Q: What is the target?

A: TraJ, a protein from Enterobacterales, though this sequence may be just one domain of it.

Q: The binder is an 81-residue minibinder, and these are the sequences.

Target: MTVVDPARFMYERNHFPSLTDKEFETLVLYCQMMNVQMVADYQNRKPDVIIKHLKSCRQKIGVESDFELYFIVINKFVNFERVFPELTSEQINILAAFSFYPKRSTIARRFDIYRCDIYDELIKIRNNLGIEDLESLRMLFFMKITVFL

Starting binder: MSELLKKVFEASAARVPEEAARLARVLAENGGDLDSPEVREAITDLRHAIIFFGLMKFEVKAYKEFDPEDLAEEEADRRRQ

Structure prediction before any mutation:
Amino acid sequence: MTVVDPARFMYERNHFPSLTDKEFETLVLYCQMMNVQMVADYQNRKPDVIIKHLKSCRQKIGVESDFELYFIVINKFVNFERVFPELTSEQINILAAFSFYPKRSTIARRFDIYRCDIYDELIKIRNNLGIEDLESLRMLFFMKITVFL
Amino acid sequence: MSELLKKVFEASAARVPEEAARLARVLAENGGDLDSPEVREAITDLRHAIIFFGLMKFEVKAYKEFDPEDLAEEEADRRRQ
Repeated sequence: MTVVDPARFMYERNHFPSLTDKEFETLVLYCQMMNVQMVADYQNRKPDVIIKHLKSCRQKIGVESDFELYFIVINKFVNFERVFPELTSEQINILAAFSFYPKRSTIARRFDIYRCDIYDELIKIRNNLGIEDLESLRMLFFMKITVFL
Repeated sequence: MSELLKKVFEASAARVPEEAARLARVLAENGGDLDSPEVREAITDLRHAIIFFGLMKFEVKAYKEFDPEDLAEEEADRRRQ
């Protein structure tokens, strides 16, 4: 019973109109369980069905990895301005991208920002939040968004 | 993998069974009442532990894809602290 029933996310459902109801249900469960086999057991389905649903979610949403998929879900479920009232929307976007994308060159390309500007903003964010280094800043991001889930 | 990520990952993995055991104790102390505030809080804590562990699993996998130049910047930044 550690899982919030996907049916309780009726407002958030509207953010994913391209997904079928079963795909949305699978997505929400996966974001809470972080494990395909656990989702399969919960839904009384085969793991291959869960994998296919998540693949369809990735294709319809336009991301290549489950980590990116989770990033998109978090952006729709979490009010980041409430989580980080110290930061501007632009800073929140940079921090979130830094936390989810392994390469800053990918961030630069996808958000049309110079790589050096990403680093400069991350330093400002780190200082604004009182965090000692960028790796700790990434850990703080994950810790804080988890509490709001 | 950095030492910080390793420590955080290991702690996140250990936290899950700890929170599960705490939920079991809190549930018993409250007569199995799933609606009690104490039980609901323990359920929420376990859910957060599970989610955070999952995010750290993703971060560990992503670490292999990190750009060496980016990692060097992060290491240099940490050493200044």

What is the site like?

A: The binder's second helix lies along a largely hydrophobic surface that includes target M34, F67, M139 and F142. Its acidic third helix faces target R104, R115, R126 and R138. All structures and substitution effects here are inferred by computation, not measured. Each round modifies the reference, the best design so far.

Q: Is the binder variant R47Q, F66G, E74D predicted to strengthen or weaken binding?

A: Predicted to weaken it greatly, leaving no reliable pose. In the reference, R47 hydrogen-bonds to target L149's backbone, F66 rests against target P102 and R138, and E74 forms salt bridges with target R104 and R138. Each replacement is shorter, but their effects can't be separated.

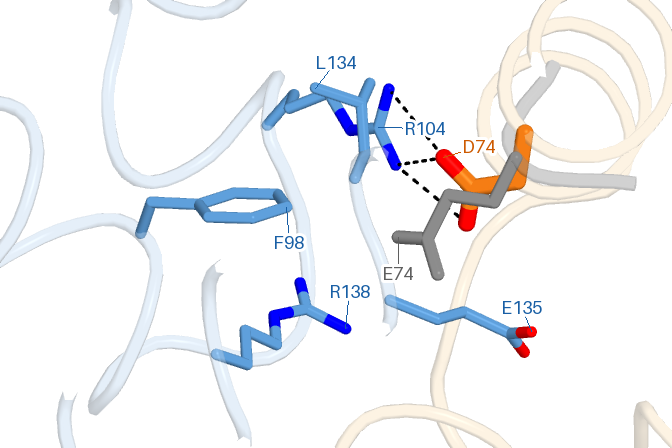
E74D near target F98, R104 and R138, with the old side chain gray, the new one orange and target residues blue. These views use one predicted model apiece and draw its polar contacts as dashes; the text counts only contacts that most of the models share.

Q: Do G54S, D77G and R78I together raise, lower or preserve predicted binding?

A: They lower it sharply, and the binder's placement becomes uncertain. G54 only grazes target M34, whereas D77 pairs with target R126 and R78 with target E135. Glycine and isoleucine can't make those salt bridges, a plausible cause.

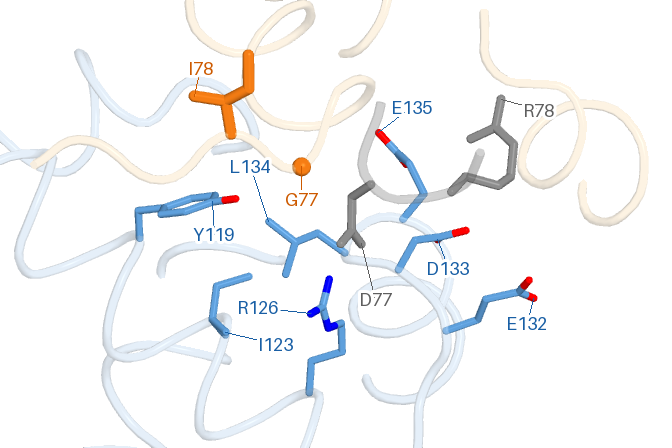
D77G and R78I near target R126, D133 and E135.

Q: Is E59D expected to be affinity-enhancing or affinity-reducing?

A: Expected to be strongly reducing, with no dependable pose. E59, in the second helix, pairs with target R138 and lies against target M139. Aspartate keeps the charge but is one carbon shorter and less suited to helices, so reach or helix stability probably matters.

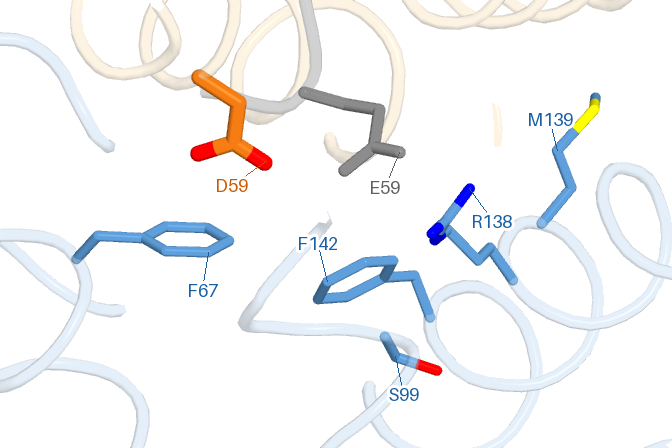
E59D near target R138, M139 and F142.

Q: Would you expect D67E to loosen the binder's hold?

A: No, the predicted hold is about the same, so the reference stays. In the loop before the third helix, D67 just brushes target P102 and K103. The longer glutamate contacts K103, hydrogen-bonds to target S105 and pairs with target R115, without evident benefit.

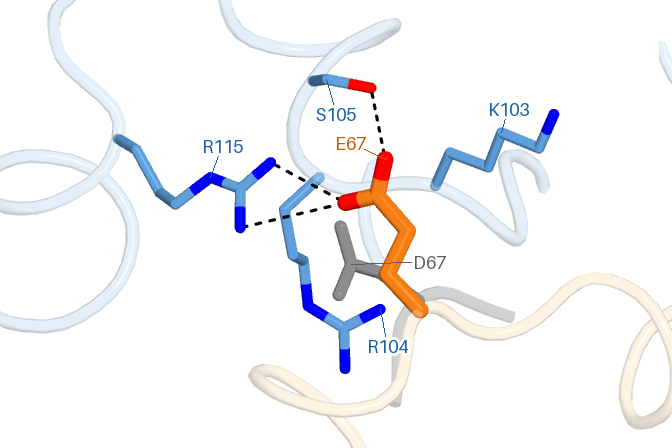
D67E near target K103, S105 and R115.

Q: How does the R47Y, L55P variant bind compared with the reference?

A: Far more weakly in the prediction, with no settled pose. R47 contacts target T2, V4 and L149, and L55 nestles against target M34, Y70 and F142. Proline probably disrupts the second helix, though tyrosine may contribute to the loss.

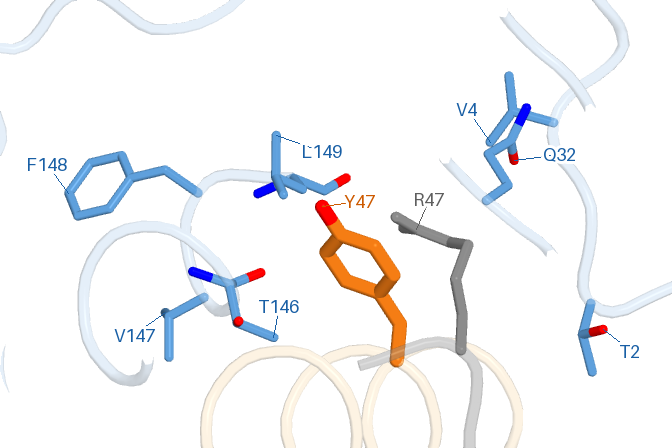
R47Y overlaid on the earlier design's pose, near target T2, V4 and L149.

Q: Where does M56I, F58L, F66R land relative to the reference?

A: Above it in predicted binding, making it the new reference. I56 largely withdraws from target M139 and F142. At 58, leucine keeps target M34 and F67 while trading Y30 and D66 for Y70 and F100, perhaps a snugger hydrophobic fit. R66 hydrogen-bonds to target P102's backbone, despite the like charge of target R138 nearby. No single substitution can take the credit.

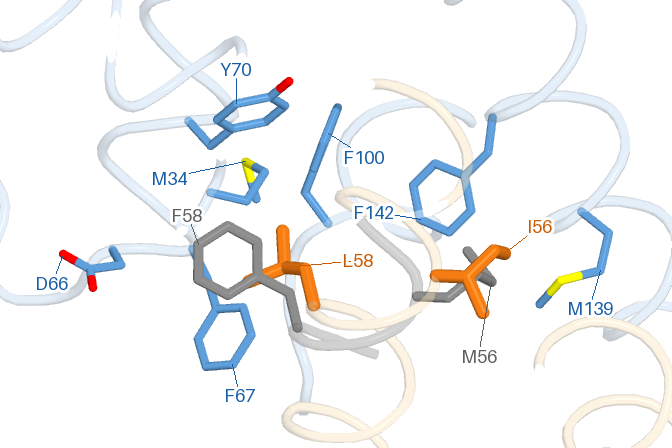
F58L and M56I near target M34, F67, Y70, F100, M139 and F142.

Q: On this reference, is D67E predicted to strengthen or weaken binding?

A: Predicted to strengthen it, and it is carried forward. Here D67 has a salt bridge with target K103. Glutamate gives that up, stays against K103 and hydrogen-bonds to target S105. That bond also formed in the earlier neutral result, so the benefit seems to depend on the surrounding sequence.

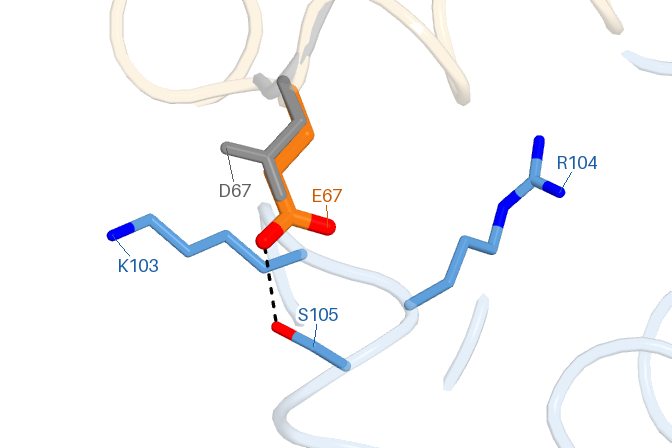
D67E near target K103, R104 and S105.

Q: Does E59K with E69P raise, lower or preserve predicted binding?

A: It lowers it severely, and no convincing pose emerges. E59 pairs with target R138, and E69 with target R115. Lysine would face a like charge, while proline removes an acid and constrains the third helix's backbone. Either could be responsible.

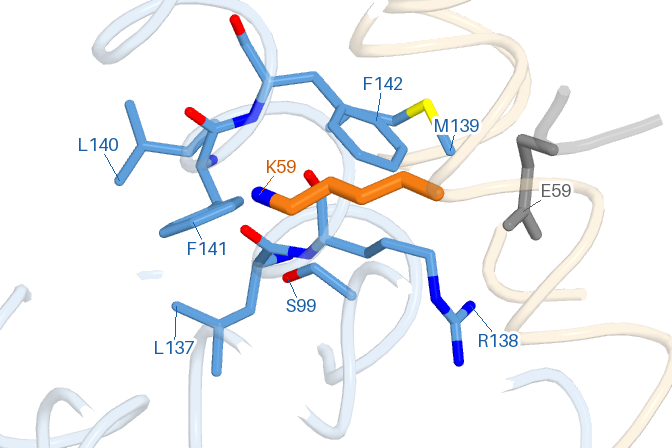
E59K overlaid on the earlier design's pose, near target R138, M139 and F142.

Q: Is L46F, E65L, R66M expected to enhance or reduce affinity?

A: Expected to reduce it greatly. L46 touches target T2, and E65 touches target F67 and P102, but neither replacement keeps a consistent contact. M66 lies against P102 without arginine's hydrogen bond. Added hydrophobicity apparently finds little to grip here.

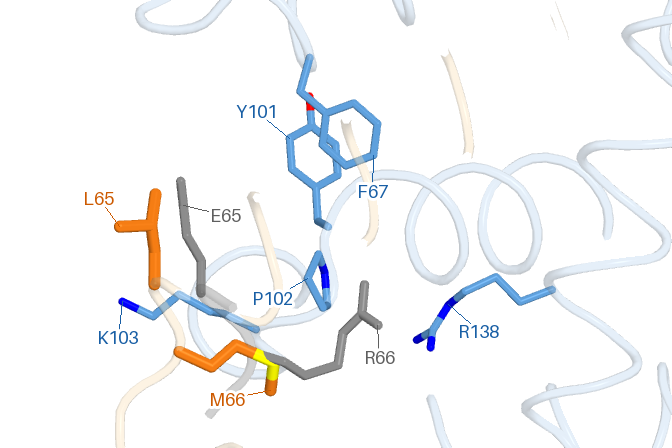
R66M and E65L near target F67, P102 and R138.

Q: Would you expect R47N to loosen the hold?

A: Yes, the predicted hold loosens. R47 spans target T2, V3 and V4 and bonds to target L149's backbone, although it sits near the positive target R8. Asparagine hydrogen-bonds to T2 but loses the rest, suggesting that a small polar group covers this patch poorly.

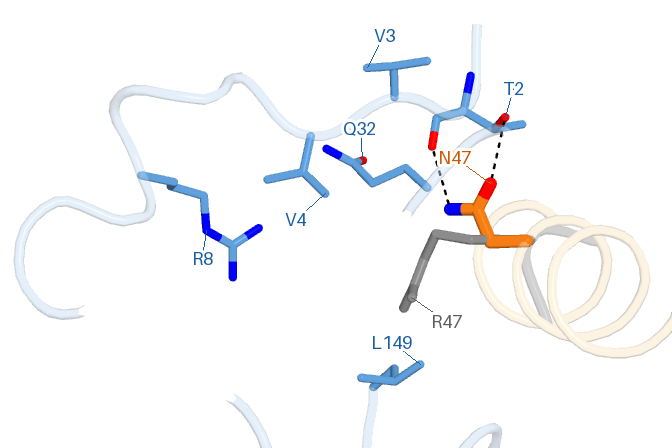
R47N near target T2, V3, V4, R8 and L149.

Q: How does R66Q with E69F bind compared with the reference?

A: It is predicted to bind much more weakly, without a trustworthy pose. R66's hydrogen bond to target P102 is at stake, and phenylalanine can't replace E69's salt bridge to target R115. Both changes may hurt.

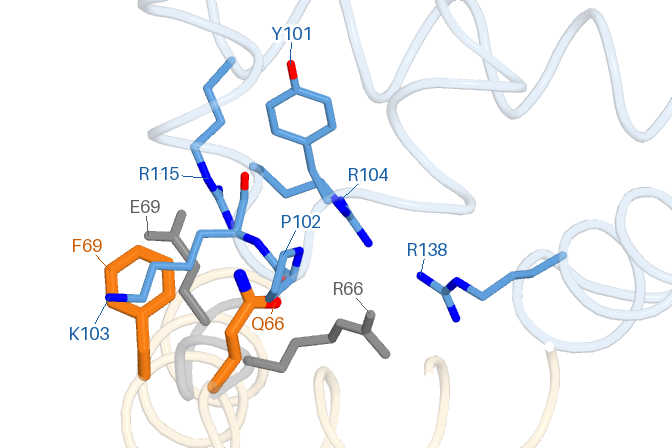
E69F and R66Q overlaid on the earlier design's pose, near target P102, R115 and R138.

Q: Where does I51M with R66Q land?

A: Far below the reference in predicted binding. In the second helix, M51 touches target T146 and L149 just as isoleucine does, whereas Q66 loses the bond to target P102 and scarcely reaches it. That points toward position 66, without clearing methionine.

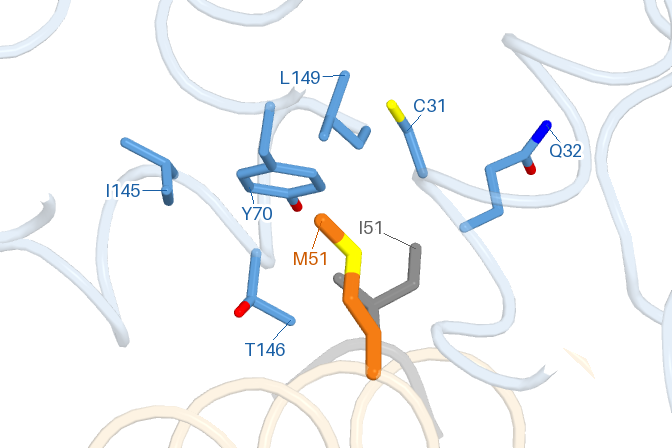
I51M near target Q32, T146 and L149.

Q: Is E65D predicted to strengthen or weaken binding?

A: Predicted to weaken it. At the end of the second helix, E65 lies against target F67 and P102, but aspartate reaches only P102. Binder L58 also slips off target Y70 and F100. Glutamate's length may help seat this helix.

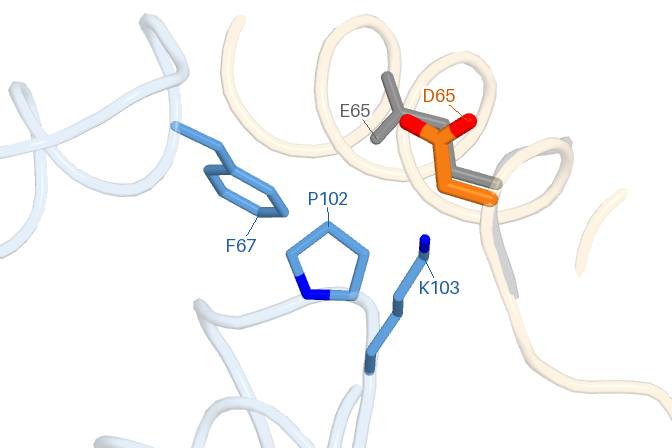
E65D near target F67, P102 and K103.

Q: Does R66G raise, lower or preserve predicted binding?

A: It lowers it drastically, leaving the pose unresolved. Glycine removes the side chain that bonds to target P102 and probably makes the loop floppier. Because it comes alone, this substitution shows that the predicted interface depends on position 66.

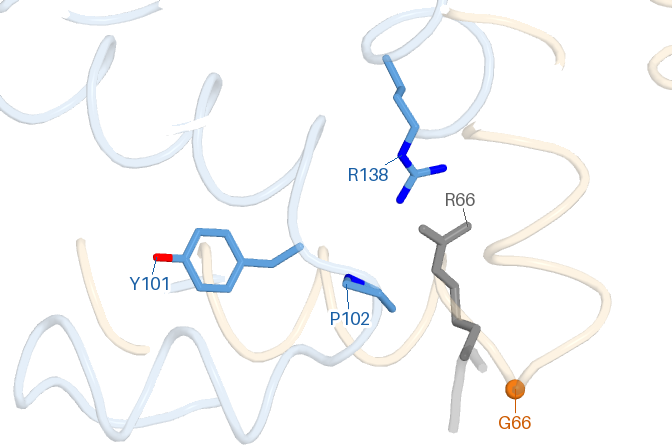
R66G overlaid on the earlier design's pose, near target Y101, P102 and R138.

Q: Is G54S expected to enhance or reduce affinity?

A: Expected to do neither, so it isn't kept. Glycine hardly meets target M34, while serine contacts it and hydrogen-bonds to target M33's backbone. Lost binder contacts with target T2 and V4 may offset this. Its neutrality here suggests that D77G and R78I drove the earlier loss.

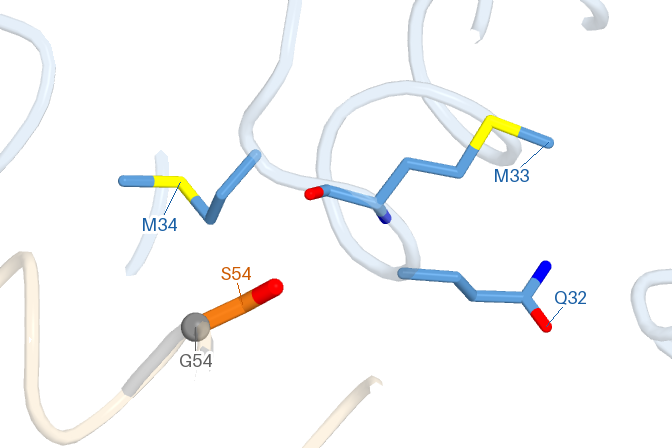
G54S near target Q32, M33 and M34.

Q: Would you expect K61R, E74R and D77E together to loosen the hold?

A: Yes, it is predicted to loosen greatly. At 61, arginine trades contact with target F67 for a salt bridge to target D66. E77 still pairs with target R126 but exchanges a hydrogen bond to target L134 for one to Y119. R74 loses glutamate's salt bridges to target R104 and R138 and finds no stable partner, making charge reversal the likeliest cause.

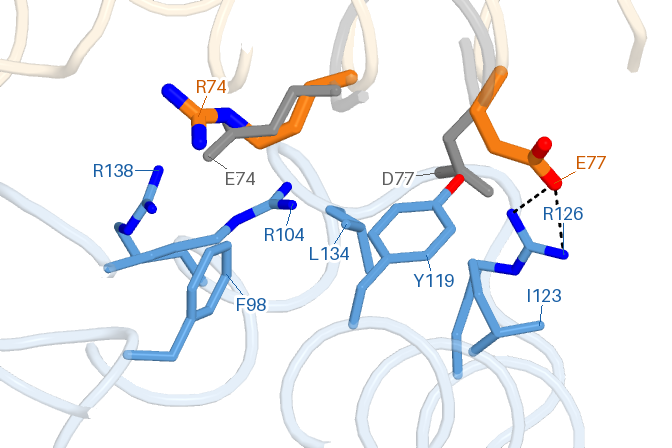
D77E and E74R near target R104, Y119, R126, L134 and R138.

Q: How does R47I with I51F bind compared with the reference?

A: It is predicted to bind more tightly, and both are kept. I47 retains only target V4, giving up the bond to L149 but removing a positive charge near R8. F51 leaves target T146, keeps L149 and adds V4, F9 and Q32. The ring plausibly fills this largely hydrophobic patch better, though neither substitution is tested alone.

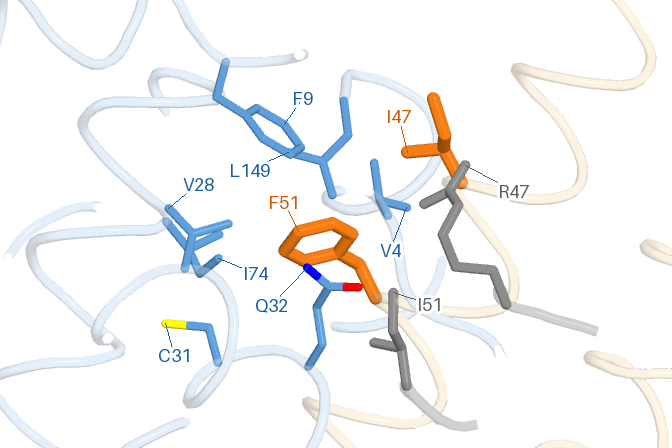
I51F and R47I near target V4, F9, Q32 and L149.

Q: Which design is best overall?

A: That one, carrying R47I, I51F, M56I, F58L, F66R and D67E. Its predicted binding is far better than the starting design's, and its modelled interface is confident.

Final binder: MSELLKKVFEASAARVPEEAARLARVLAENGGDLDSPEVREAITDLIHAIFFFGLIKLEVKAYKEREPEDLAEEEADRRRQ

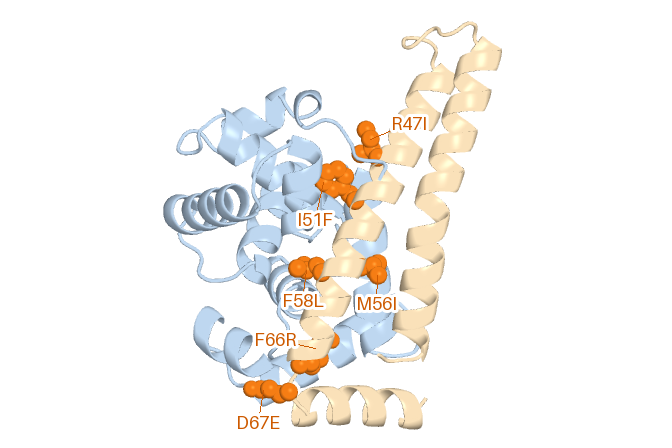
The final complex, with the target pale blue, the binder pale orange and side chains that differ from the start as orange spheres.

Q: What does this target want from a binder?

A: The predictions favor a hydrophobic face on the second helix: binder I47 and F51 against target V4, and F52, L55 and L58 across target F142, Y70 and F67. They favor glutamate over aspartate at binder 59, facing target R138, and at 65, beside target F67. In the loop, they favor arginine at 66 for target P102's backbone and, in that setting, glutamate at 67. Binder E69, D70, E73, E74 and D77 supply acids for the target's arginines, while R78 meets target E135, though none of these is tested alone.

The predictions argue against shortening E59 or E65, asparagine at 47 and glycine at 66. From combined substitutions, they more tentatively discourage helix prolines and removing or reversing the charges that form salt bridges. An extra hydrogen bond alone is no guarantee of a predicted gain.